A minibinder for a DUF4258 domain-containing protein from Thalassobaculum sp.

Our target today is a DUF4258 domain-containing protein from Thalassobaculum sp., and our binder is a minibinder of 66 residues.

The target sequence: MIHMWLMGNVTPFRRPINWANLRTDEAEAVIRGRVKPETTGNVIFVPHAWERVSEREITREDVFEILRTGRCHDQPARNERGHWQVIVAKRLAGQRLAGAVTVVYENEDKLVIRTVEWIDPR

The starting binder: QPYSPNDTPEQLRARLKIGLRRFRELKKKLGGKSKYEVAQEFMRQYGEYVDAEDFFDFLDEEERKQ

Modelled complex:
């Protein structure tokens, strides 16, 4: 059988990301790999996201924690500009679920935060 | 002037070109900072005048030409 040597002998840590149809586990892995405790410079907040952080009492540091350890709250989808977008969410201290609307770029390690929200528990 | 859905394609393109000039100026001023740290400062100063995703796509294209 001809499996591509990458696919036929797949080691899980080296499986290519399927950017044609990004799954939640892939988005989580990509985001975690780009946000490290020592460096957060690649996480870009647009002006609206800064305003929402102030209004929600969610700090920038909380957002980094969401990105590092949170889970996708929705299915990744292409947004109106063709970029992968997903909400990453985590329950913060005080037990409320916070989410960051995150654009995940394919060809760079940057993340763009479009907004931050408290997500109502259901 | 914040950008608007009513901007023409030419107006939007002009904003991207101005943004690129500002980004390069910031990169010089902030020598030693990473590309993404410069991008954060760019968004802080100019983020209301360009769409972030459009600008970063434009920047990536322009950098490939160099």
């Amino acid at each position: 059988m001809i499996h591509m040597w990458l696919m036929g002998n797949v080691t899980p840590f080296r499986r290519p990301i399927n950017w044609a149809n990004l799954r939640t586990d892939e988005a989580e892995a990509v985001i975690r790999g780009r946000v490290k405790p020592e460096t957060t410079g690649n996480v870009i907040f647009v002006p609206h996201a800064w305003e929402r952080v102030s209004e929600r009492e969610i700090t920038r540091e909380d957002v980094f924690e969401i990105l590092r350890t949170g889970r996708c709250h929705d299915q990744p989808a292409r947004n109106e500009r063709g970029h992968w977008q997903v909400i990453v969410a985590k329950r913060l201290a005080g037990q409320r679920l916070a989410g960051a609307v995150t654009v995940v770029y394919e060809n760079e390690d940057k993340l763009v935060i479009r907004t931050v929200e408290w997500i109502d528990p259901r | 002037q914040p950008y608007s859905p009513n901007d023409t394609p030419e107006q939007l393109r002009a904003r991207l070109k101005i943004g690129l000039r500002r980004f390069r100026e910031l990169k010089k001023k902030l020598g030693g900072k990473s590309k993404y740290e410069v991008a954060q400062e760019f968004m802080r100063q100019y983020g209301e005048y360009v769409d972030a995703e459009d600008f970063f796509d434009f920047l990536d294209e322009e950098e490939r030409k160099q």

Nothing here has been measured in a lab: the structures are computed, and each effect is called from how a structure prediction model rates the interface.

The Y36F/R44E variant is predicted to bind the target worse than the parent sequence, so it is dropped. Both positions are in the binder's helix 2. Tyr36 packs on the target's Asn42, Asp109 and Lys110, and its side chain hydrogen-bonds to the backbone of Asp109. Phe36 keeps the packing but, having no hydroxyl, loses that bond. Glu44 gains packing on the target's Trp50, where Arg44 had no steady contact. The lost hydrogen bond may explain the result, but the two substitutions are not separated.

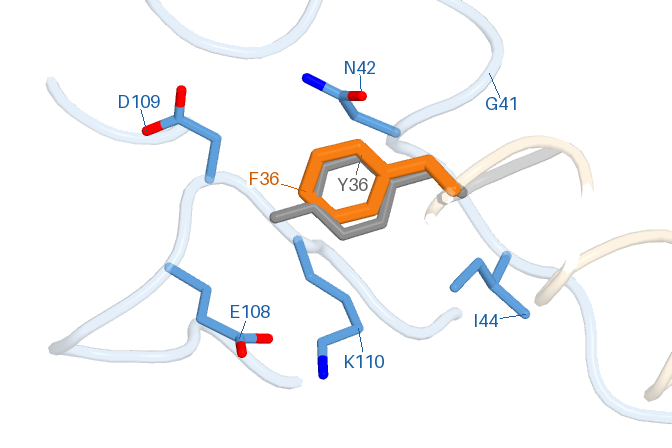
Y36F, with the old side chain in gray, the new one in orange and target residues, including Asn42, Asp109 and Lys110, in blue. Only one of the repeated predictions is pictured each time, with dashes for its possible hydrogen bonds; the discussion ignores those that don't recur across predictions.

Carrying E37V/E53D, the binder is expected to bind far worse than the parent sequence, and the pair is not kept. Glu37, in helix 2, only brushes the target's Gly41. Glu53, in helix 3, does much more: it hydrogen-bonds to the target's Asn79 and His83, forms a salt bridge with Arg114, and packs on Arg81, His83 and Val103. The model no longer places the variant with confidence, so there are no new contacts to read. Asp has the same charge as Glu but is shorter, and perhaps it cannot span the same group of residues. Val37 may also contribute.

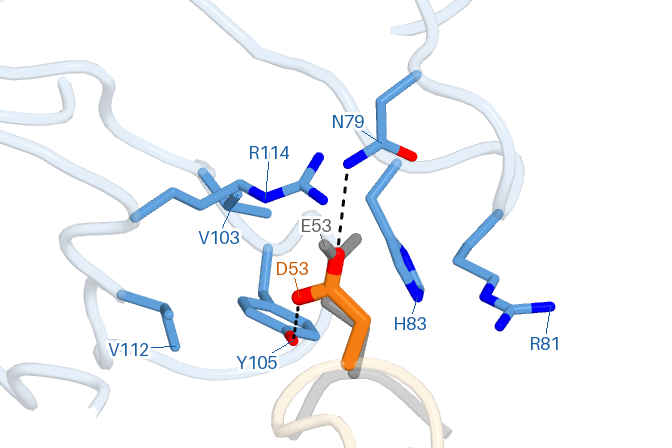
E53D, drawn with target residues including Asn79, Arg81, His83 and Arg114.

With Y36L/E53I, binding is predicted to come out far weaker than for the parent sequence, which stays as it was. Leu36 has no hydroxyl to reach the backbone of the target's Asp109, and Ile53 has no charge to offer Arg114. Losing polar partners at both sites is a plausible cause. The binding pose itself is uncertain here, though, and the pair doesn't tell us which change matters more.

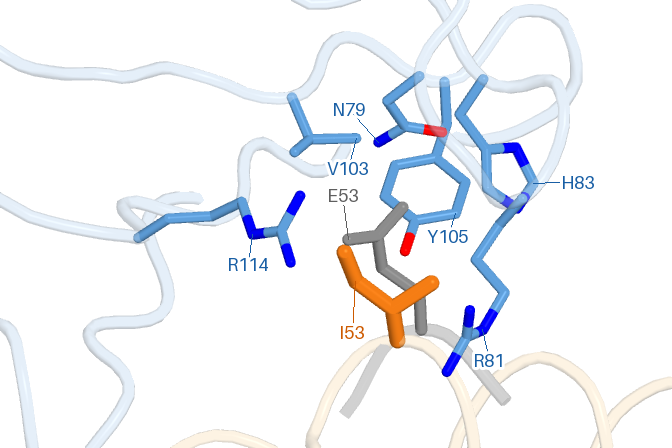
E53I, drawn with target residues including Asn79, Arg81, His83 and Arg114.

Relative to the parent sequence, D51L/E53D is predicted to strongly disfavor complex formation with the target, and we set it aside. Asp51 sits in the loop before helix 3, where it packs on the target's Arg81 and pairs with it in a salt bridge. Leu51 cannot form that pair, and Asp53 is again the shorter acid. Either change could hurt; with no reliable pose, we can't divide the blame.

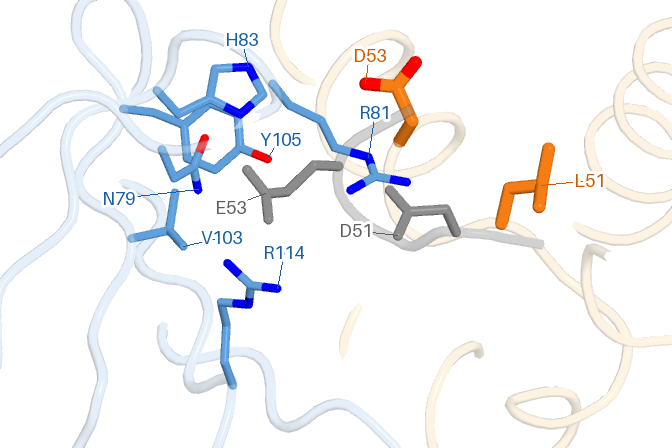
D51L and E53D, laid onto the earlier design's pose, with target residues including Arg81, His83 and Arg114.

The F56G variant is predicted to bind the target far worse, and it goes no further. This is a single substitution, so the effect belongs to position 56, in helix 3. Phe56 packs on the target's Ile44, Lys110 and Val112. Gly has no side chain to fill that space, which probably explains why the model loses its confident placement.

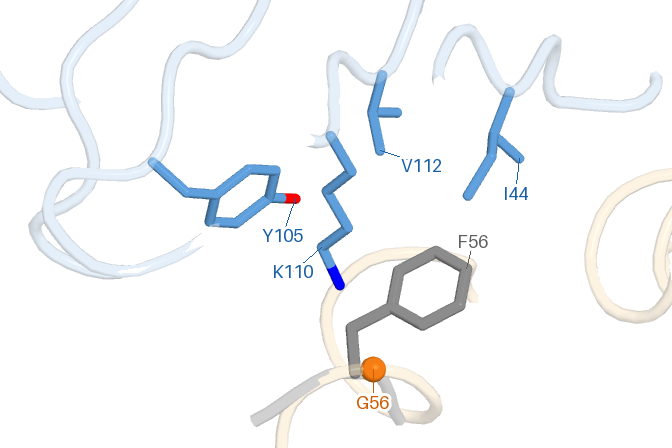
F56G, drawn with the target's Ile44, Tyr105, Lys110 and Val112.

Carrying Y36N/Q40N, the binder is predicted to bind far better than the parent sequence, and both substitutions are carried forward. They sit in helix 2. Asn36 gives up the bond to the backbone of Asp109 but hydrogen-bonds to the target's Asn42 and still packs on Lys110. Gln40 only packed on Ile44; Asn40 keeps that packing, and its side chain adds hydrogen bonds to the backbone of Val43 and Phe45. The binder's Met43 also begins to pack on the target's Val46. The new polar contacts plausibly help, but the two Asn residues arrive together, so neither gets sole credit.

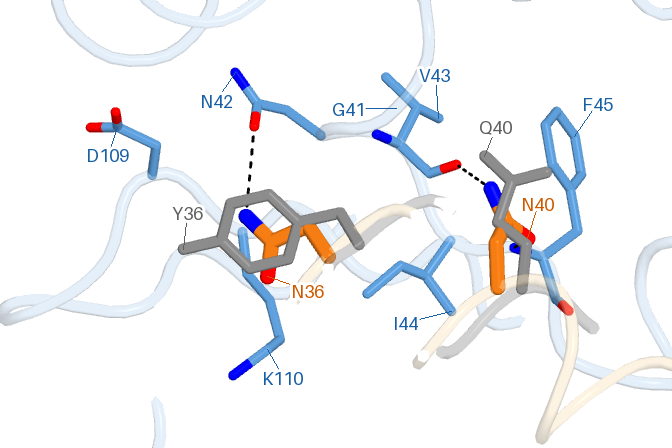
Y36N and Q40N, drawn with target residues including Asn42, Val43, Ile44, Phe45 and Lys110.

With A52R/D54F, binding is predicted to come out far weaker than for the parent sequence, and neither change is kept. Both are in helix 3. Ala52 lightly touches the target's Val46, while Asp54 packs on Arg81 and forms a salt bridge with it. Phe54 loses the negative charge that pairs with Arg81, and Arg52 puts a long, charged side chain beside a nonpolar residue. Either could be at fault, and the model offers no dependable pose to decide.

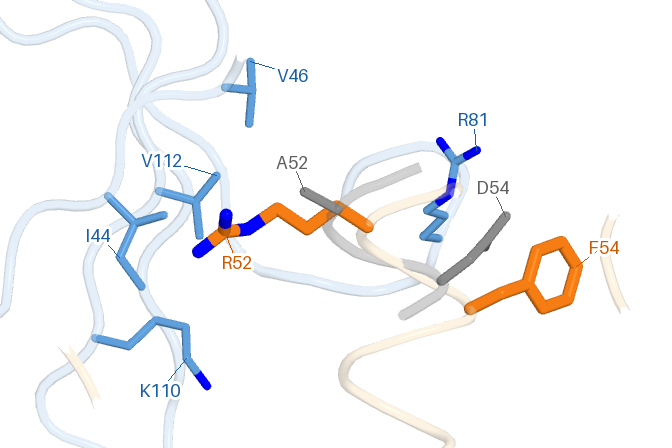
A52R and D54F, laid onto the earlier design's pose, with target residues including Val46 and Arg81.

Relative to the parent sequence, D60Y is predicted to favor complex formation with the target, and it joins the two Asn residues. Asp60, in helix 3, lies close to the target's Glu108, and the two carry like charges. Tyr60 removes that repulsion and packs on Asn107 and Glu108. Asn36 also gains a hydrogen bond to Lys110. Relief of the charge clash, plus a larger contact surface, is a reasonable explanation.

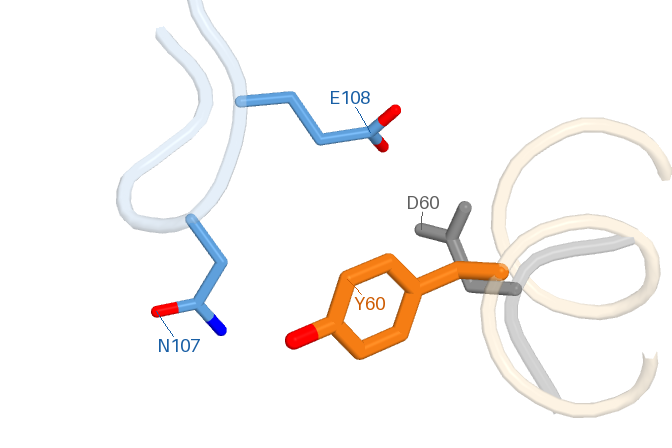
D60Y, drawn with the target's Asn107 and Glu108.

The A39W variant is predicted to bind the target far worse, so Ala39 stays. This residue, in helix 2, makes only slight contact with the target's Ile44. Trp is much bulkier, and there may be no room for it at this close approach. The model gives no trustworthy pose, so that remains an inference from size.

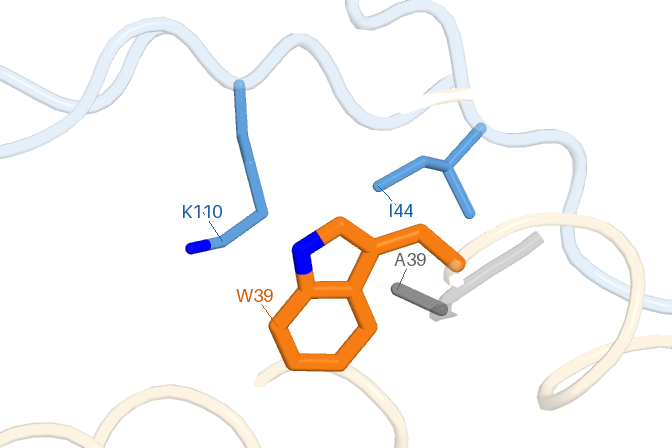
A39W, drawn with the target's Ile44 and Lys110.

Carrying A39P/D54I, the binder is expected to bind far worse than the parent sequence, which remains unchanged. Pro tends to disrupt a helix, and position 39 is within helix 2. Ile54, meanwhile, cannot make the salt bridge that Asp54 forms with the target's Arg81. Both are credible causes, and the uncertain placement of the variant leaves them tangled.

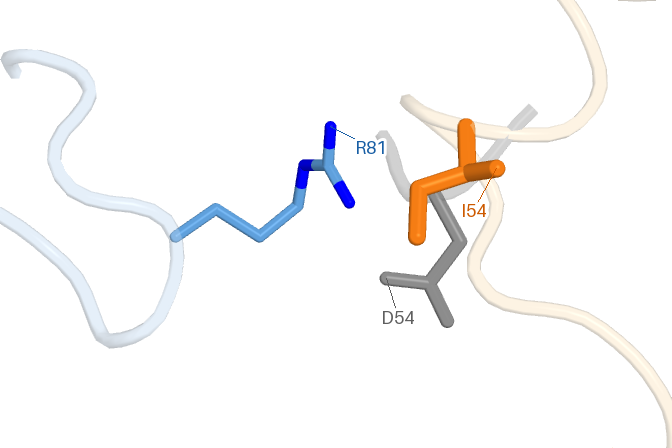
D54I, drawn with the target's Arg81.

With F56V, binding is predicted to come out far weaker than for the parent sequence, and Phe56 is retained. In the current parent, Phe56 packs on the target's Ile44, Tyr105, Lys110 and Val112. Val is also nonpolar, but smaller, so it probably fills less of this site. Once more, the confident pose disappears.

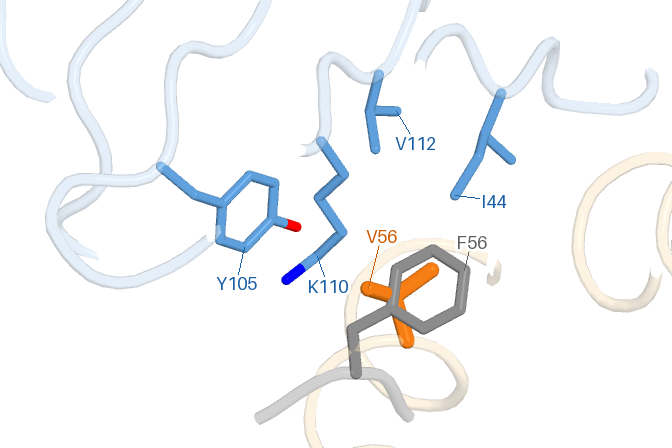
F56V, drawn with the target's Ile44, Tyr105, Lys110 and Val112.

Relative to the parent sequence, K35Y/E53D is predicted to strongly disfavor complex formation with the target, and it is left behind. Lys35, in helix 2, forms a salt bridge with the target's Glu108, which Tyr35 cannot replace with a positive charge of its own. Asp53 again shortens the acid that reaches Asn79, His83 and Arg114. Both losses may count, but no reliable contacts are available to weigh them.

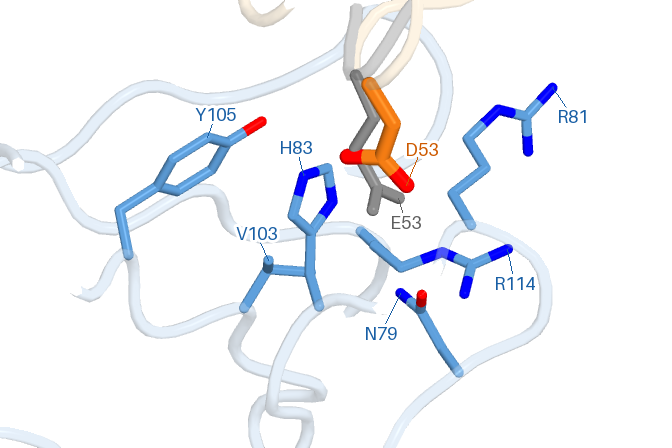
E53D, laid onto the earlier design's pose, with target residues including Asn79, Arg81, His83 and Arg114.

The G47A/D51I variant is predicted to bind the target far worse, and the parent sequence stands. Gly47, toward the end of helix 2, just grazes the target's Pro47. Asp51 holds its salt bridge with Arg81, and Ile51 has no charge with which to do so. That loss is a likely contributor, though the added methyl at position 47 can't be excluded.

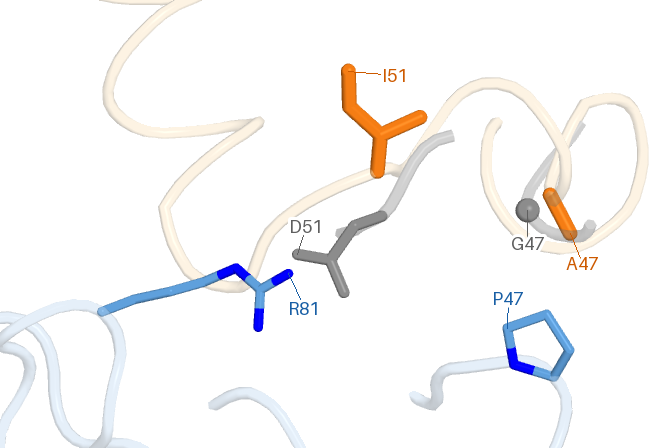
G47A and D51I, laid onto the earlier design's pose, with the target's Pro47 and Arg81.

Carrying F56Q, the binder is predicted to bind far worse than the parent sequence, so Phe56 remains. This time there are contacts to examine. Gln56 packs on the target's Tyr105 and Lys110 and hydrogen-bonds to Lys110, but it no longer packs on Ile44 or Val112. Nearby, Met43 loses its packing on Val46. A polar side chain seems a poor substitute for a nonpolar one here, even with a new hydrogen bond.

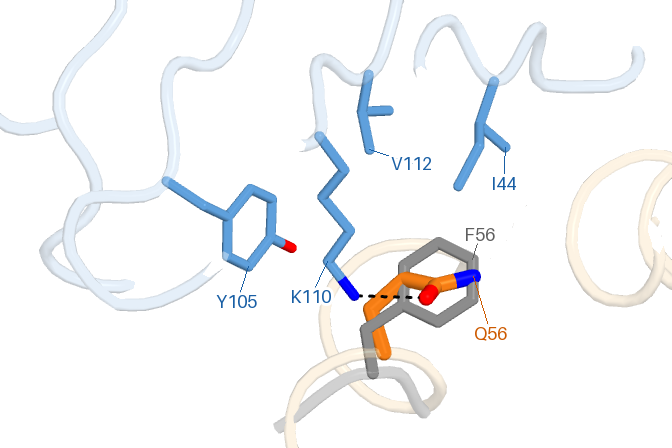
F56Q, drawn with the target's Ile44, Tyr105, Lys110 and Val112.

With F56L, binding is predicted to come out stronger than for the parent sequence, and Leu56 is carried forward. The contacts don't make this obvious. Leu56 packs only on the target's Val112, and Lys35 loses its salt bridge with Glu108. Elsewhere, Glu37 now packs on Gly41, and Asn40 hydrogen-bonds to Trp50 through both its side chain and its backbone. Leu is still large and nonpolar, so it may suit the site while letting helix 2 settle differently.

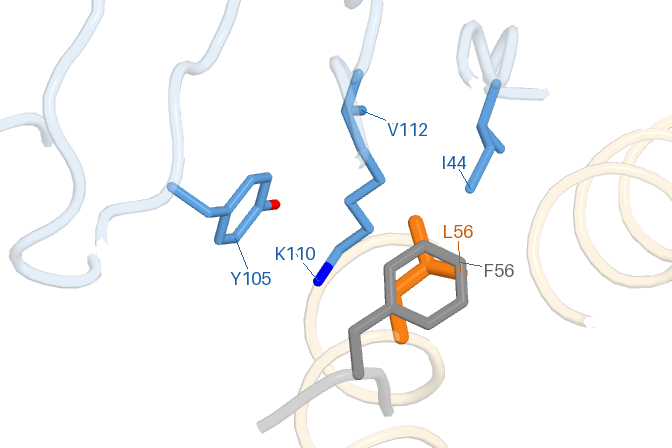
F56L, drawn with the target's Ile44, Tyr105, Lys110 and Val112.

Relative to the parent sequence, M43L/Y60W is predicted to strongly disfavor complex formation with the target, and it is not adopted. Met43, in helix 2, packs on the target's Val46 and Pro47; Leu43 makes only faint contacts with Ile44, Phe45 and Pro47. Trp60 still packs on Glu108 and Lys110, and even hydrogen-bonds to Glu108. Asn40, however, loses its hydrogen bonds to Trp50 and its packing there. The weaker contacts around helix 2 fit the result, but don't isolate its cause.

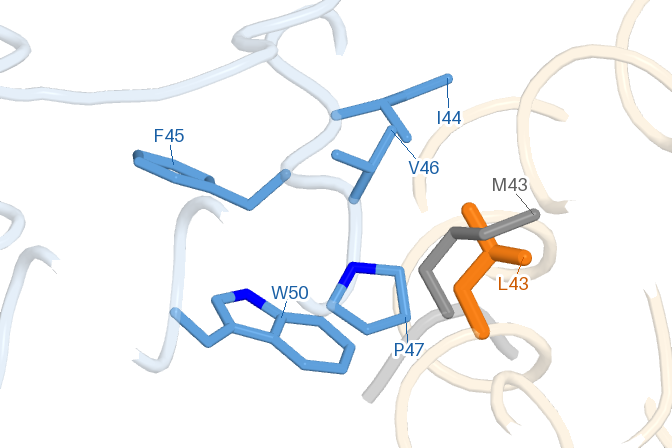
M43L, drawn with the target's Ile44, Phe45, Val46, Pro47 and Trp50.

The M43L/R44E variant is predicted to bind the target far worse, and it too is dropped. Leu43 again loses the packing on Val46 and Pro47. Arg44 now packs on the target's Trp50, but Glu44 hardly meets it. Asn40 again gives up its contacts with Trp50, though its side chain regains a hydrogen bond to the backbone of Val43. The shared M43L invites suspicion, yet it is never tested alone.

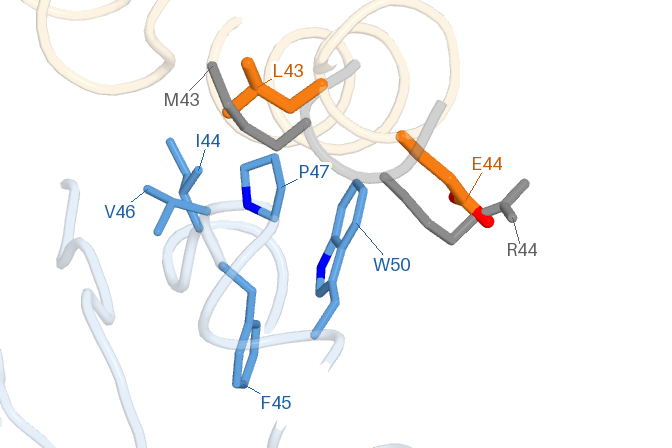
M43L and R44E, drawn with the target's Ile44, Phe45, Val46, Pro47 and Trp50.

So the best design overall carries Y36N, Q40N, F56L and D60Y, and it is predicted to bind far better than the starting binder.

The best binder: QPYSPNDTPEQLRARLKIGLRRFRELKKKLGGKSKNEVANEFMRQYGEYVDAEDFLDFLYEEERKQ

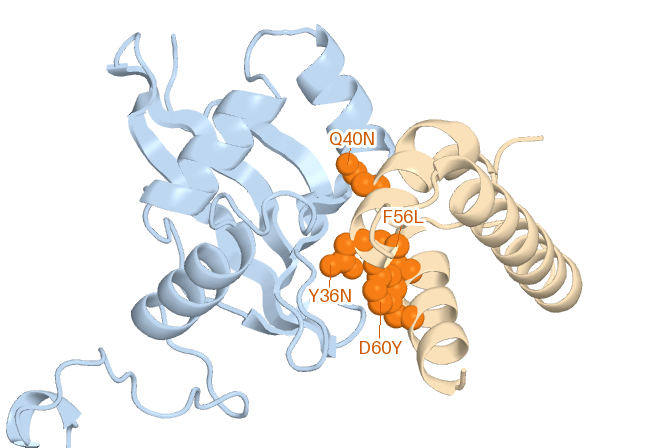
The whole complex, with the target in pale blue, the binder in pale orange and the side chains that differ from the start as orange spheres.

What does this target want from a binder? The predictions favor small polar side chains at 36 and 40 in helix 2, where Asn can hydrogen-bond with the target's Asn42 and the strand around Phe45, though the two were only tested together. They favor a large nonpolar residue at 56, facing Val112: Leu does best, Phe serves, and Gly, Val and Gln all fare far worse. At 60, near Glu108, they favor an aromatic Tyr over an acid.

The target's Arg81 and Arg114 call for negative charge. Keeping Asp51, Glu53 and Asp54 is the safer course, since every variant that changes one of them is predicted to be far worse, though always with a second substitution present. Even Asp is a doubtful replacement for Glu53. Keeping Met43 beside Val46 and Pro47 is likewise prudent, with the same reservation. Finally, avoid Trp at 39, where the helix passes close to Ile44, and be wary of Pro there too.